Target: 2Fe-2S iron-sulfur cluster-binding protein (*Sphingobacterium*), sequence: MELINYKKVNIEVIDRDGSQKKNTIEINTEDNLMEVLKKSNYDMRATCGGMGLCADCHCEILSGFNNFPALTDQECETLDTLPMIFPKSRLACQIRTGIYLSNIKIRLINLL

Starting nanobody, numbered sequentially along the chain: EVQLVESGGGLVQAGGSLRLSCVASGITLKNRILAWYRQPPGNERDWVATILRRKISYADSVKGRFTVSRDNAKNTLYLQMNSLEPEDTATYYCWDYGDDIWGQGTLVTVSS

Here is the predicted structure of the unmutated complex.
């Protein structure tokens, strides 16, 4: 069995209850930010399976957003369905893991 | 390369109205998250409103009095401000998520 070497980065997450923690996450080609947050025991229902069709993974990028991938048409359509959007709103399932996530701070948005 | 220019500010009596414009060059505003912020004298910038394609969100302090719209053909974002109060006195900025670009600002002064 080959040991998998992977890079890990730290992200800071403000959960929906206001609690804030630093999380160590694994960078790999198969995960998006929603999946990583789910693995870190955040409540990510992921009803669309990460296809950007539902709003369960709505978050706000509080710092480090300059390096994020551009919004796609599908992400824009889904964001348009949300009760409220913020200037730096993103869907975590549309954000693949990468080094650019190092030291970002995000806030998870209430689903209401 | 990318430039945002606000205009339409001025002196207005309480209860009055103004319409601010933000003209963009070097980018197309379609499919971008855009926002209005304001900076009262001696204070930090406060979020006012956010717009994507159709979804518009407002800060509680301006909800019902301010209206955001976008004219994609003119590449222009608007802020219609009604029922102005002295507390609305500020320099108003438009902001583009995609390039993290601010305009120069336009001063609105509301006298009692």
């Amino acid at each position: 069995m080959e040991l998998i070497n992977y890079k890990k980065v730290n992200i800071e997450v403000i959960d929906r209850d206001g609690s804030q923690k630093k999380n160590t996450i694994e960078i790999n080609t198969e995960d998006n930010l929603m999946e990583v947050l789910k693995k870190s025991n955040y409540d990510m229902r992921a009803t669309c399976g990460g296809m950007g069709l539902c709003a369960d993974c709505h978050c706000e990028i509080l710092s480090g957003f300059n390096n994020f991938p551009a919004l796609t048409d599908q992400e824009c359509e889904t964001l348009d369905t949300l009760p409220m959007i913020f200037p730096k709103s993103r869907l975590a399932c549309q954000i693949r893991t990468g080094i650019y996530l190092s030291n970002i701070k995000i806030r998870l948005i209430n689903l209401l | 390369e990318v430039q945002l220019v606000e205009s339409g500010g001025g002196l207005v009596q309480a209860g009055g109205s103004l319409r601010l414009s933000c003209v963009a060059s070097g980018i197309t505003l379609k499919n971008r998250i855009l926002a209005w912020y304001r900076q009262p004298p001696g204070n930090e910038r406060d979020w006012v409103a956010t717009i994507l394609r159709r979804k518009i969100s407002y800060a509680d302090s301006v909800k019902g009095r301010f209206t955001v719209s976008r004219d994609n053909a003119k590449n222009t974002l608007y802020l219609q401000m009604n029922s102005l109060e002295p507390e609305d006195t500020a320099t108003y900025y438009c902001w583009d998520y995609g390039d993290d670009i601010w305009g120069q600002g336009t001063l609105v002064t509301v006298s009692s």

Both the structures and the outcomes below are computed predictions; no binding was measured in an assay.

## Mutant 1

L52F/R54F/S57R/Y97F was tested on the starting design, and the predicted effect was strongly negative; the start remained the incumbent. In CDR2, Leu52 had packed on target Cys76, Leu79, Asp80 and Ile85, Arg54 had paired with target Glu77 and Asp80, and the Ser57 side chain had hydrogen-bonded to the backbone of Ile85. Tyr97 in CDR3 had covered Phe65, Pro87 and Lys88. The mutant had no dependable modelled placement, so the four effects cannot be separated. Losing the positive charge of Arg54 beside two acids probably hurt.

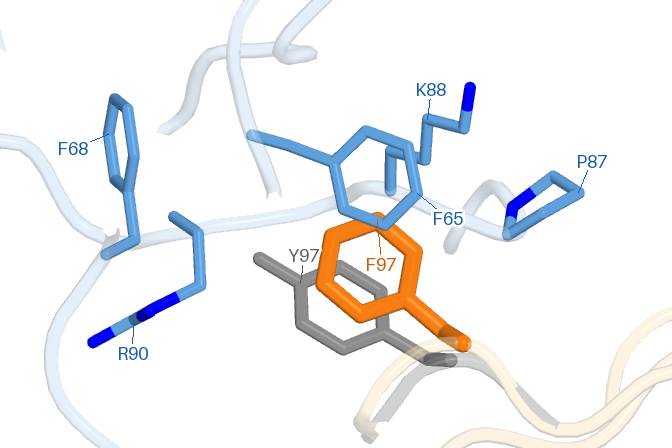
Close-up of Y97F laid onto the earlier design's pose, with the old side chain gray, the new one orange and target residues, including Phe65, Pro87 and Lys88, blue. In every panel, a dashed line is a polar contact in that particular model; the text follows the consensus of the predictions, so the two can differ.

## Mutant 2

D100E, a single substitution in CDR3, was predicted to be beneficial and became the incumbent. Asp100 had only grazed target Asn66. Glu100 packed on Phe65 and formed a salt bridge with Lys88, and binder Asn31 also gained contact with Cys76. The likely reason is length: the same negative charge, on a longer side chain, came within range of the lysine.

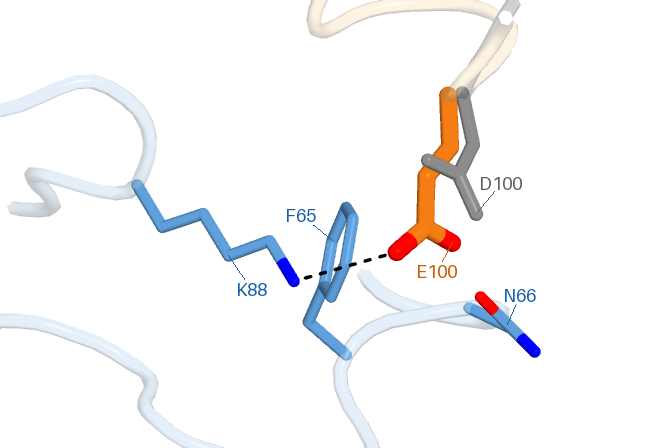
Close-up of D100E with target residues Phe65, Asn66 and Lys88.

## Mutant 3

L52F/E100I ranked far worse, and the incumbent was kept. Leu52 had packed on target Cys76, Leu79 and Ile85, while Glu100 had held its salt bridge with Lys88. No reliable pose was predicted for the mutant. Isoleucine carries no charge to pair with Lys88, which may explain part of the drop; the share due to the bulkier Phe52 is unknown.

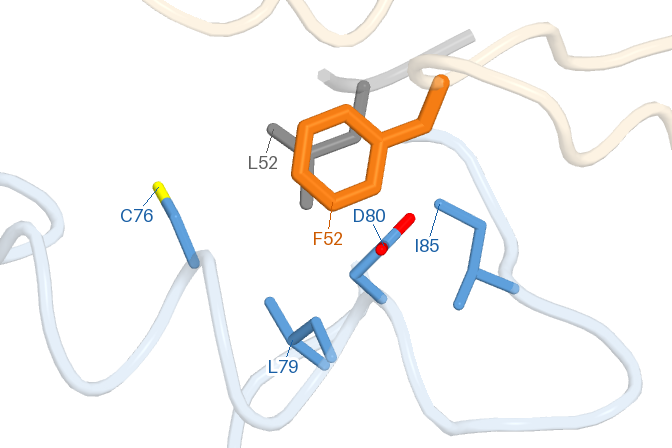
Close-up of L52F with target residues Cys76, Leu79, Asp80 and Ile85.

## Mutant 4

With N31K/S57L, computed binding went down sharply, and neither substitution was carried forward. Asn31 in CDR1 had hydrogen-bonded to target Asp73 and packed on Cys76; Ser57 had packed on Met84 and bonded through its side chain to the backbone of Ile85. The complex was not modelled with confidence. Leucine cannot replace serine's side-chain hydrogen bond, a plausible contributor. Charge alone does not account for the result, since a lysine near Asp73 might have been expected to suit.

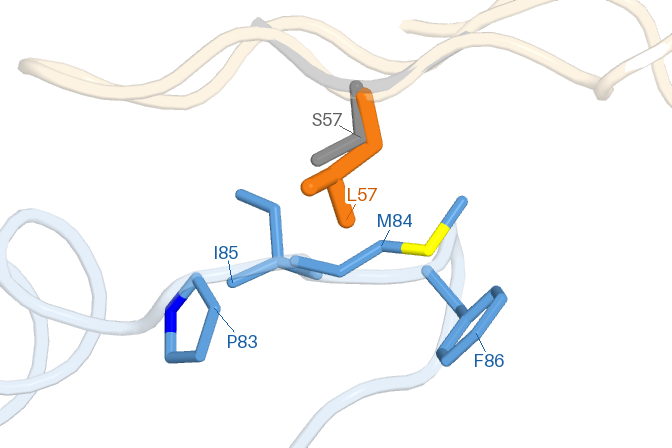
Close-up of S57L laid onto the earlier design's pose, with target residues Pro83, Met84, Ile85 and Phe86.

## Mutant 5

K55R/E100D was predicted to be deleterious, and the incumbent stood. In CDR2, Arg55 preserved most of what Lys55 had done, including its backbone hydrogen bond to target Asp80 and a side-chain bond to the backbone of Leu82, but lost the one to Pro83. Asp100 fell back to a marginal contact with Asn66, and Arg54 lost its salt bridge with Glu77. Since D100E alone had helped, its reversal probably accounts for some of the decline; the effect of K55R remains unresolved.

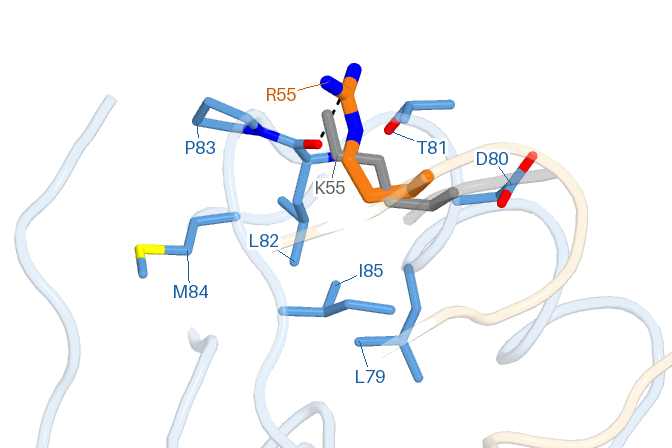
Close-up of K55R with target residues including Asp80, Leu82, Pro83 and Ile85.

## Mutant 6

I33M/L52F/R54I/W95R ranked far worse than the incumbent, which was retained. Ile33 in CDR1 had packed on target Leu71 and Pro87, and Trp95 in CDR3 on Pro87 and Lys88; Leu52 and Arg54 had held their CDR2 contacts. None of these could be traced in a trustworthy pose afterwards. W95R placed a positive charge where an aromatic ring had sat beside Lys88, a probable source of repulsion, though three other changes came with it.

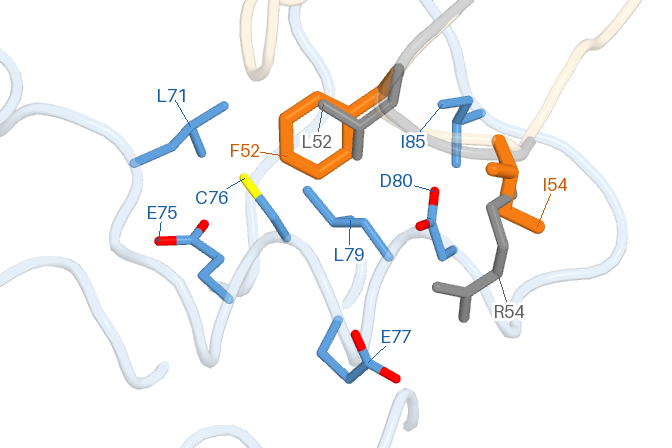
Close-up of R54I and L52F laid onto the earlier design's pose, with target residues including Cys76, Glu77, Leu79 and Asp80.

## Mutant 7

R54T, made alone, was predicted to be neutral, and the incumbent kept Arg54. The arginine had formed salt bridges with target Glu77 and Asp80. Thr54 kept the backbone hydrogen bond to Asp80 and added one from its side chain, while neighbouring Arg53 lost its salt bridge with Glu77. The polar replacement apparently made up for the lost charge pairs.

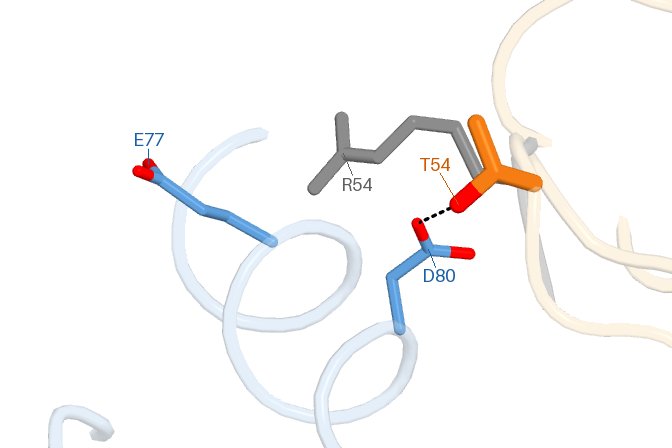
Close-up of R54T with target residues Glu77 and Asp80.

## Mutant 8

For R53Q/S57F the predicted effect was strongly negative, leaving the incumbent unchanged. Arg53 in CDR2 had formed a salt bridge with target Glu77, bonded to the backbone of Asp73 and packed on Cys76; Ser57 had its side-chain bond to the backbone of Ile85. The mutant lacked a settled pose. Glutamine is neutral and phenylalanine cannot hydrogen-bond through its side chain, so both changes may have contributed.

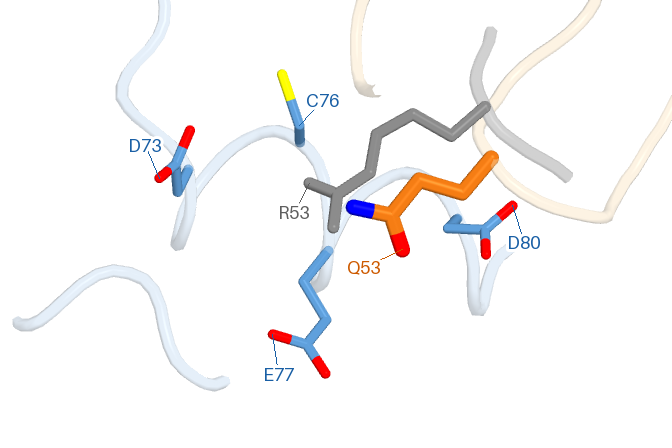
Close-up of R53Q with target residues Asp73, Cys76, Glu77 and Asp80.

## Mutant 9

A35G/L52F/Y97W/E100S ranked far worse and was not adopted. Ala35 had packed on target Pro87, Leu52 on Cys76, Leu79 and Ile85, and Tyr97 on Phe65, Lys88 and Arg90, with a hydrogen bond to Arg90. Glu100 had paired with Lys88. The modelled interface was too uncertain to read. Removing the negative charge at 100 is one likely cost among four changes.

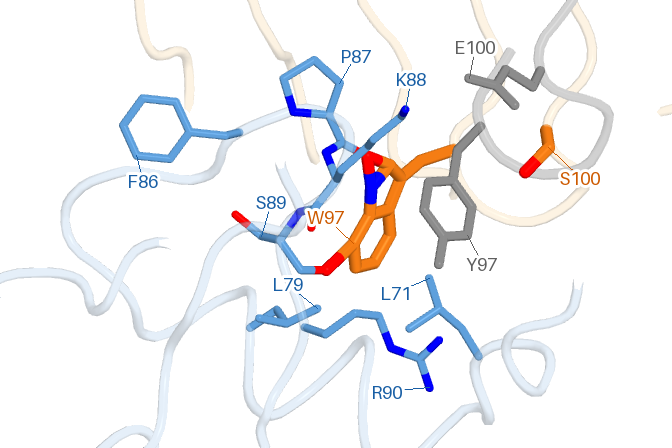
Close-up of Y97W and E100S with target residues including Pro87, Lys88, Ser89 and Arg90.

## Mutant 10

K30L/I33R/L52Y/S57V was predicted to be highly deleterious, and the incumbent was unchanged. Lys30 had scarcely met target Asp73, but Ile33 had packed on Leu71 and Pro87, Leu52 on Cys76, Leu79 and Ile85, and Ser57 had bonded to the backbone of Ile85. No firm placement emerged. I33R put a charge against an apolar patch, a probable fault, although the combination prevents any assignment.

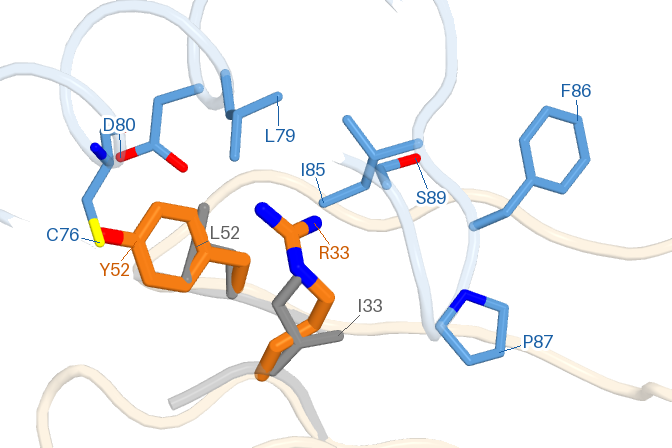
Close-up of L52Y and I33R laid onto the earlier design's pose, with target residues including Cys76, Leu79, Ile85 and Pro87.

## Mutant 11

Y58F/Y97G was predicted to be beneficial, and both substitutions entered the incumbent. Residue 58, in CDR2, made only slight contact with target Met84 before and after. Gly97 gave up Tyr97's packing on Phe65, Lys88 and Arg90 and its hydrogen bond to Arg90, while Thr50 lost contact with Pro87 and Arg54 its salt bridge with Glu77. The contacts do not explain the gain.

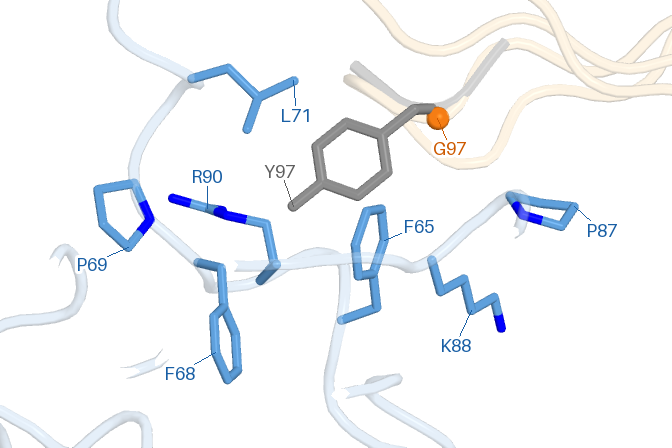
Close-up of Y97G with target residues including Phe65, Pro87, Lys88 and Arg90.

## Mutant 12

With R53L/G97F the modelled interface deteriorated, and the incumbent was kept. Leu53 packed on target Cys76, Glu77 and Asp80 but lost Arg53's salt bridge with Asp73. Phe97 regained packing on Phe65, Lys88 and Arg90. That extra aromatic contact did not rescue the pair; the missing charge at 53 is the likelier reason.

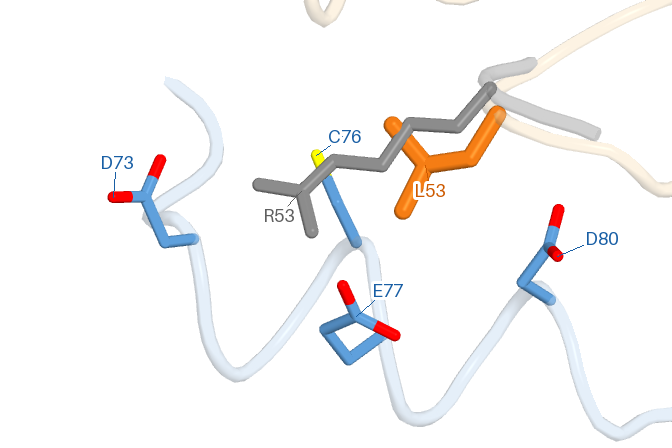
Close-up of R53L with target residues Asp73, Cys76, Glu77 and Asp80.

## Mutant 13

N31S/S57D ranked worse, so the incumbent stayed. Ser31 exchanged Asn31's contacts with target Asp73 and Cys76 for a backbone-to-backbone hydrogen bond with Leu71. Asp57 lost the side-chain bond to the backbone of Ile85, and framework Trp47 came away from Met84, Phe86 and Pro87. These losses, more than any charge effect, plausibly outweighed new packing by Ile33 and Leu52.

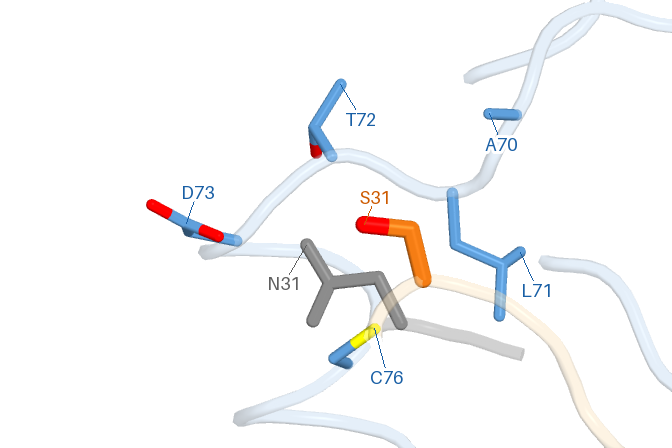
Close-up of N31S with target residues including Leu71, Asp73 and Cys76.

## Mutant 14

N31D/S57N/G97Q/E100H was predicted to be beneficial, and all four changes were carried forward. Asp31 kept packing on target Cys76 but lost the bond to Asp73. Asn57 bonded through its side chain to the backbones of Pro83 and Ile85, and Gln97 to those of Pro87 and Ser89. His100 exchanged the Lys88 salt bridge for a bond to the backbone of Phe65. The new polar side-chain bonds probably helped, but no single substitution can be credited.

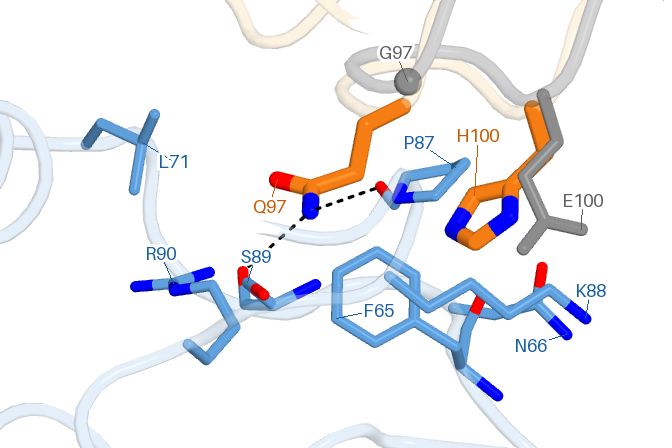
Close-up of E100H and G97Q with target residues including Phe65, Pro87, Lys88 and Ser89.

## Mutant 15

Computed binding went up with G98E/H100E, which became the incumbent. Glu98, in CDR3, packed on target Ala70, where Gly98 had made no steady contact. Glu100 packed on Gly64 and Phe65 and kept a side-chain hydrogen bond to the Phe65 backbone, without restoring the Lys88 salt bridge. Added side-chain contact at 98 may have helped, but the two effects were not separated.

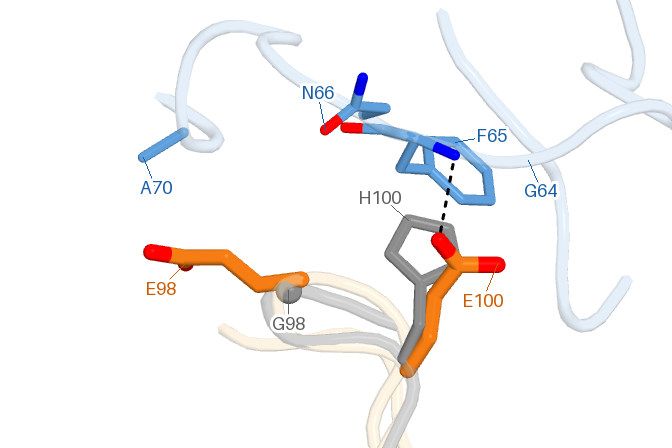
Close-up of H100E and G98E with target residues Gly64, Phe65, Asn66 and Ala70.

## Mutant 16

Q97E alone was predicted to be strongly deleterious, and Gln97 was retained. Glu97 packed on target Pro87 and Lys88 but lost both side-chain bonds to the backbones of Pro87 and Ser89. Glu100 also lost its bond to the Phe65 backbone. Replacing a neutral amide with a charged acid probably cost those bonds, and nearby Lys88 did not compensate.

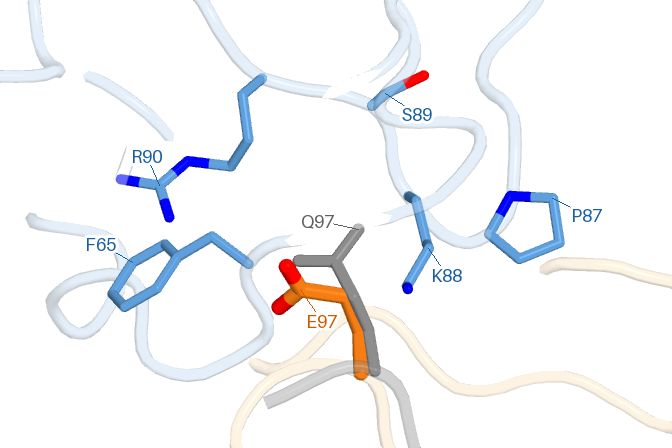
Close-up of Q97E with target residues including Phe65, Pro87, Lys88 and Ser89.

## Mutant 17

D31Y/I51V/L52K/K55N ranked far worse, and the incumbent was untouched. Asp31 had packed on target Cys76 despite lying near like-charged Asp73; Ile51 had no steady target contact. Leu52 had packed on Cys76 and Leu79, and Lys55 had bonded to Asp80 and Leu82. The mutant's pose was not credible. A charged lysine replacing Leu52 against Leu79 was probably unfavourable, but its share is unknown.

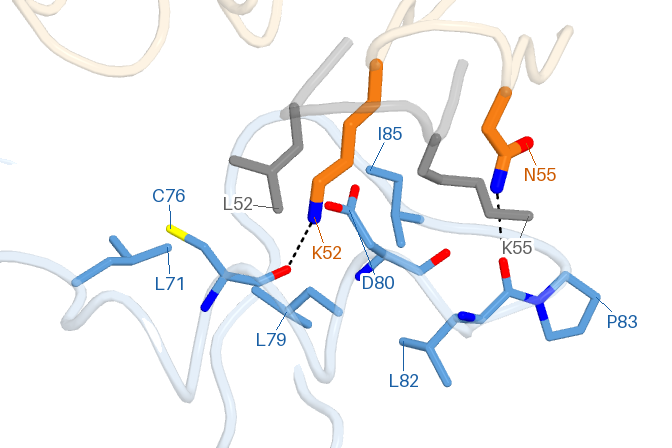
Close-up of L52K and K55N with target residues including Cys76, Leu79, Asp80 and Leu82.

## Mutant 18

T50S, a single CDR2 substitution, was predicted to be strongly deleterious, so Thr50 stayed. Ser50 kept packing on target Pro87 and gained a side-chain bond to the backbone of Ile85, but lost its packing there. Glu100 lost its contact with Gly64 and its bond to the Phe65 backbone. Serine's smaller side chain may explain the lost packing, though hardly so large a drop.

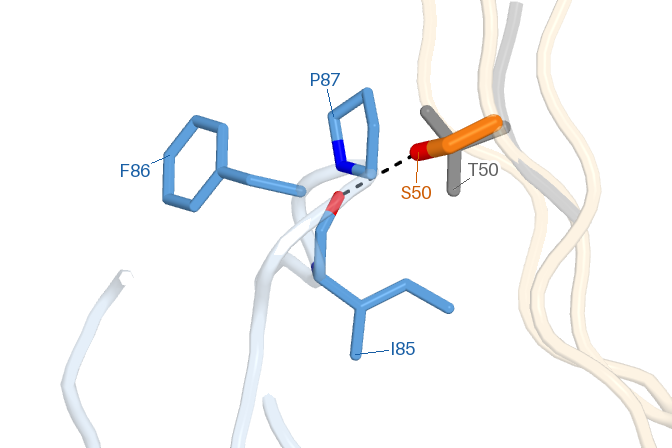
Close-up of T50S with target residues Ile85, Phe86 and Pro87.

## Final design

The best design was the incumbent from mutant 15, predicted to rank far better than the start. It carried N31D, S57N, Y58F, Y97Q, G98E and D100E.

Final sequence: EVQLVESGGGLVQAGGSLRLSCVASGITLKDRILAWYRQPPGNERDWVATILRRKINFADSVKGRFTVSRDNAKNTLYLQMNSLEPEDTATYYCWDQEDEIWGQGTLVTVSS

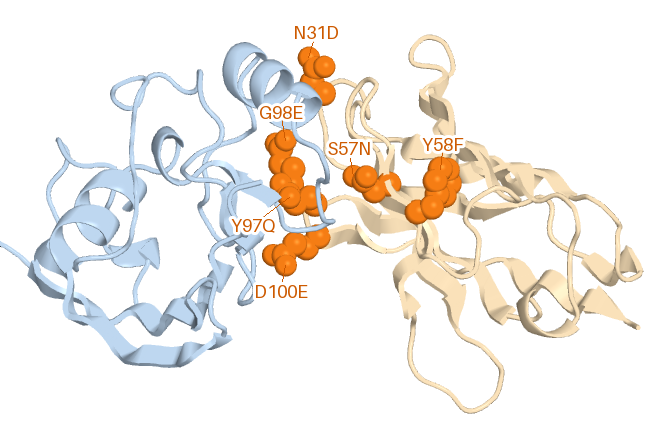
The whole final complex, with the target pale blue, the binder pale orange and the side chains that differ from the start shown as orange spheres.

## What this target wants from a binder

The predictions favored an apolar centre with polar edges. Ile33, Ala35, Trp47 and Trp95 packed around target Pro87, and Leu52 on Cys76 and Leu79. Every mutant that replaced Leu52 with phenylalanine, tyrosine or lysine failed badly, though always alongside other changes. Thr50 was tested alone, and even serine was costly.

At the acidic edge, Arg53 suited Asp73, and both mutants that removed its charge ranked worse, again in combination. Position 54 was more forgiving: threonine matched arginine. Lys55 was best left in place, though its own effect was never isolated. Position 57 favored a small polar side chain, serine or asparagine, able to bond to the Ile85 backbone; larger apolar, charged or branched replacements appeared only in mutants that declined.

In CDR3, position 97 favored neutral glutamine over glutamate, and aromatic bulk there was not required. Glutamate at 100 beat aspartate in the only direct comparison, while histidine was tolerated within a favorable combination. The predictions therefore advise against charge in the apolar centre, loss of positive charge at 53, and an acid at 97.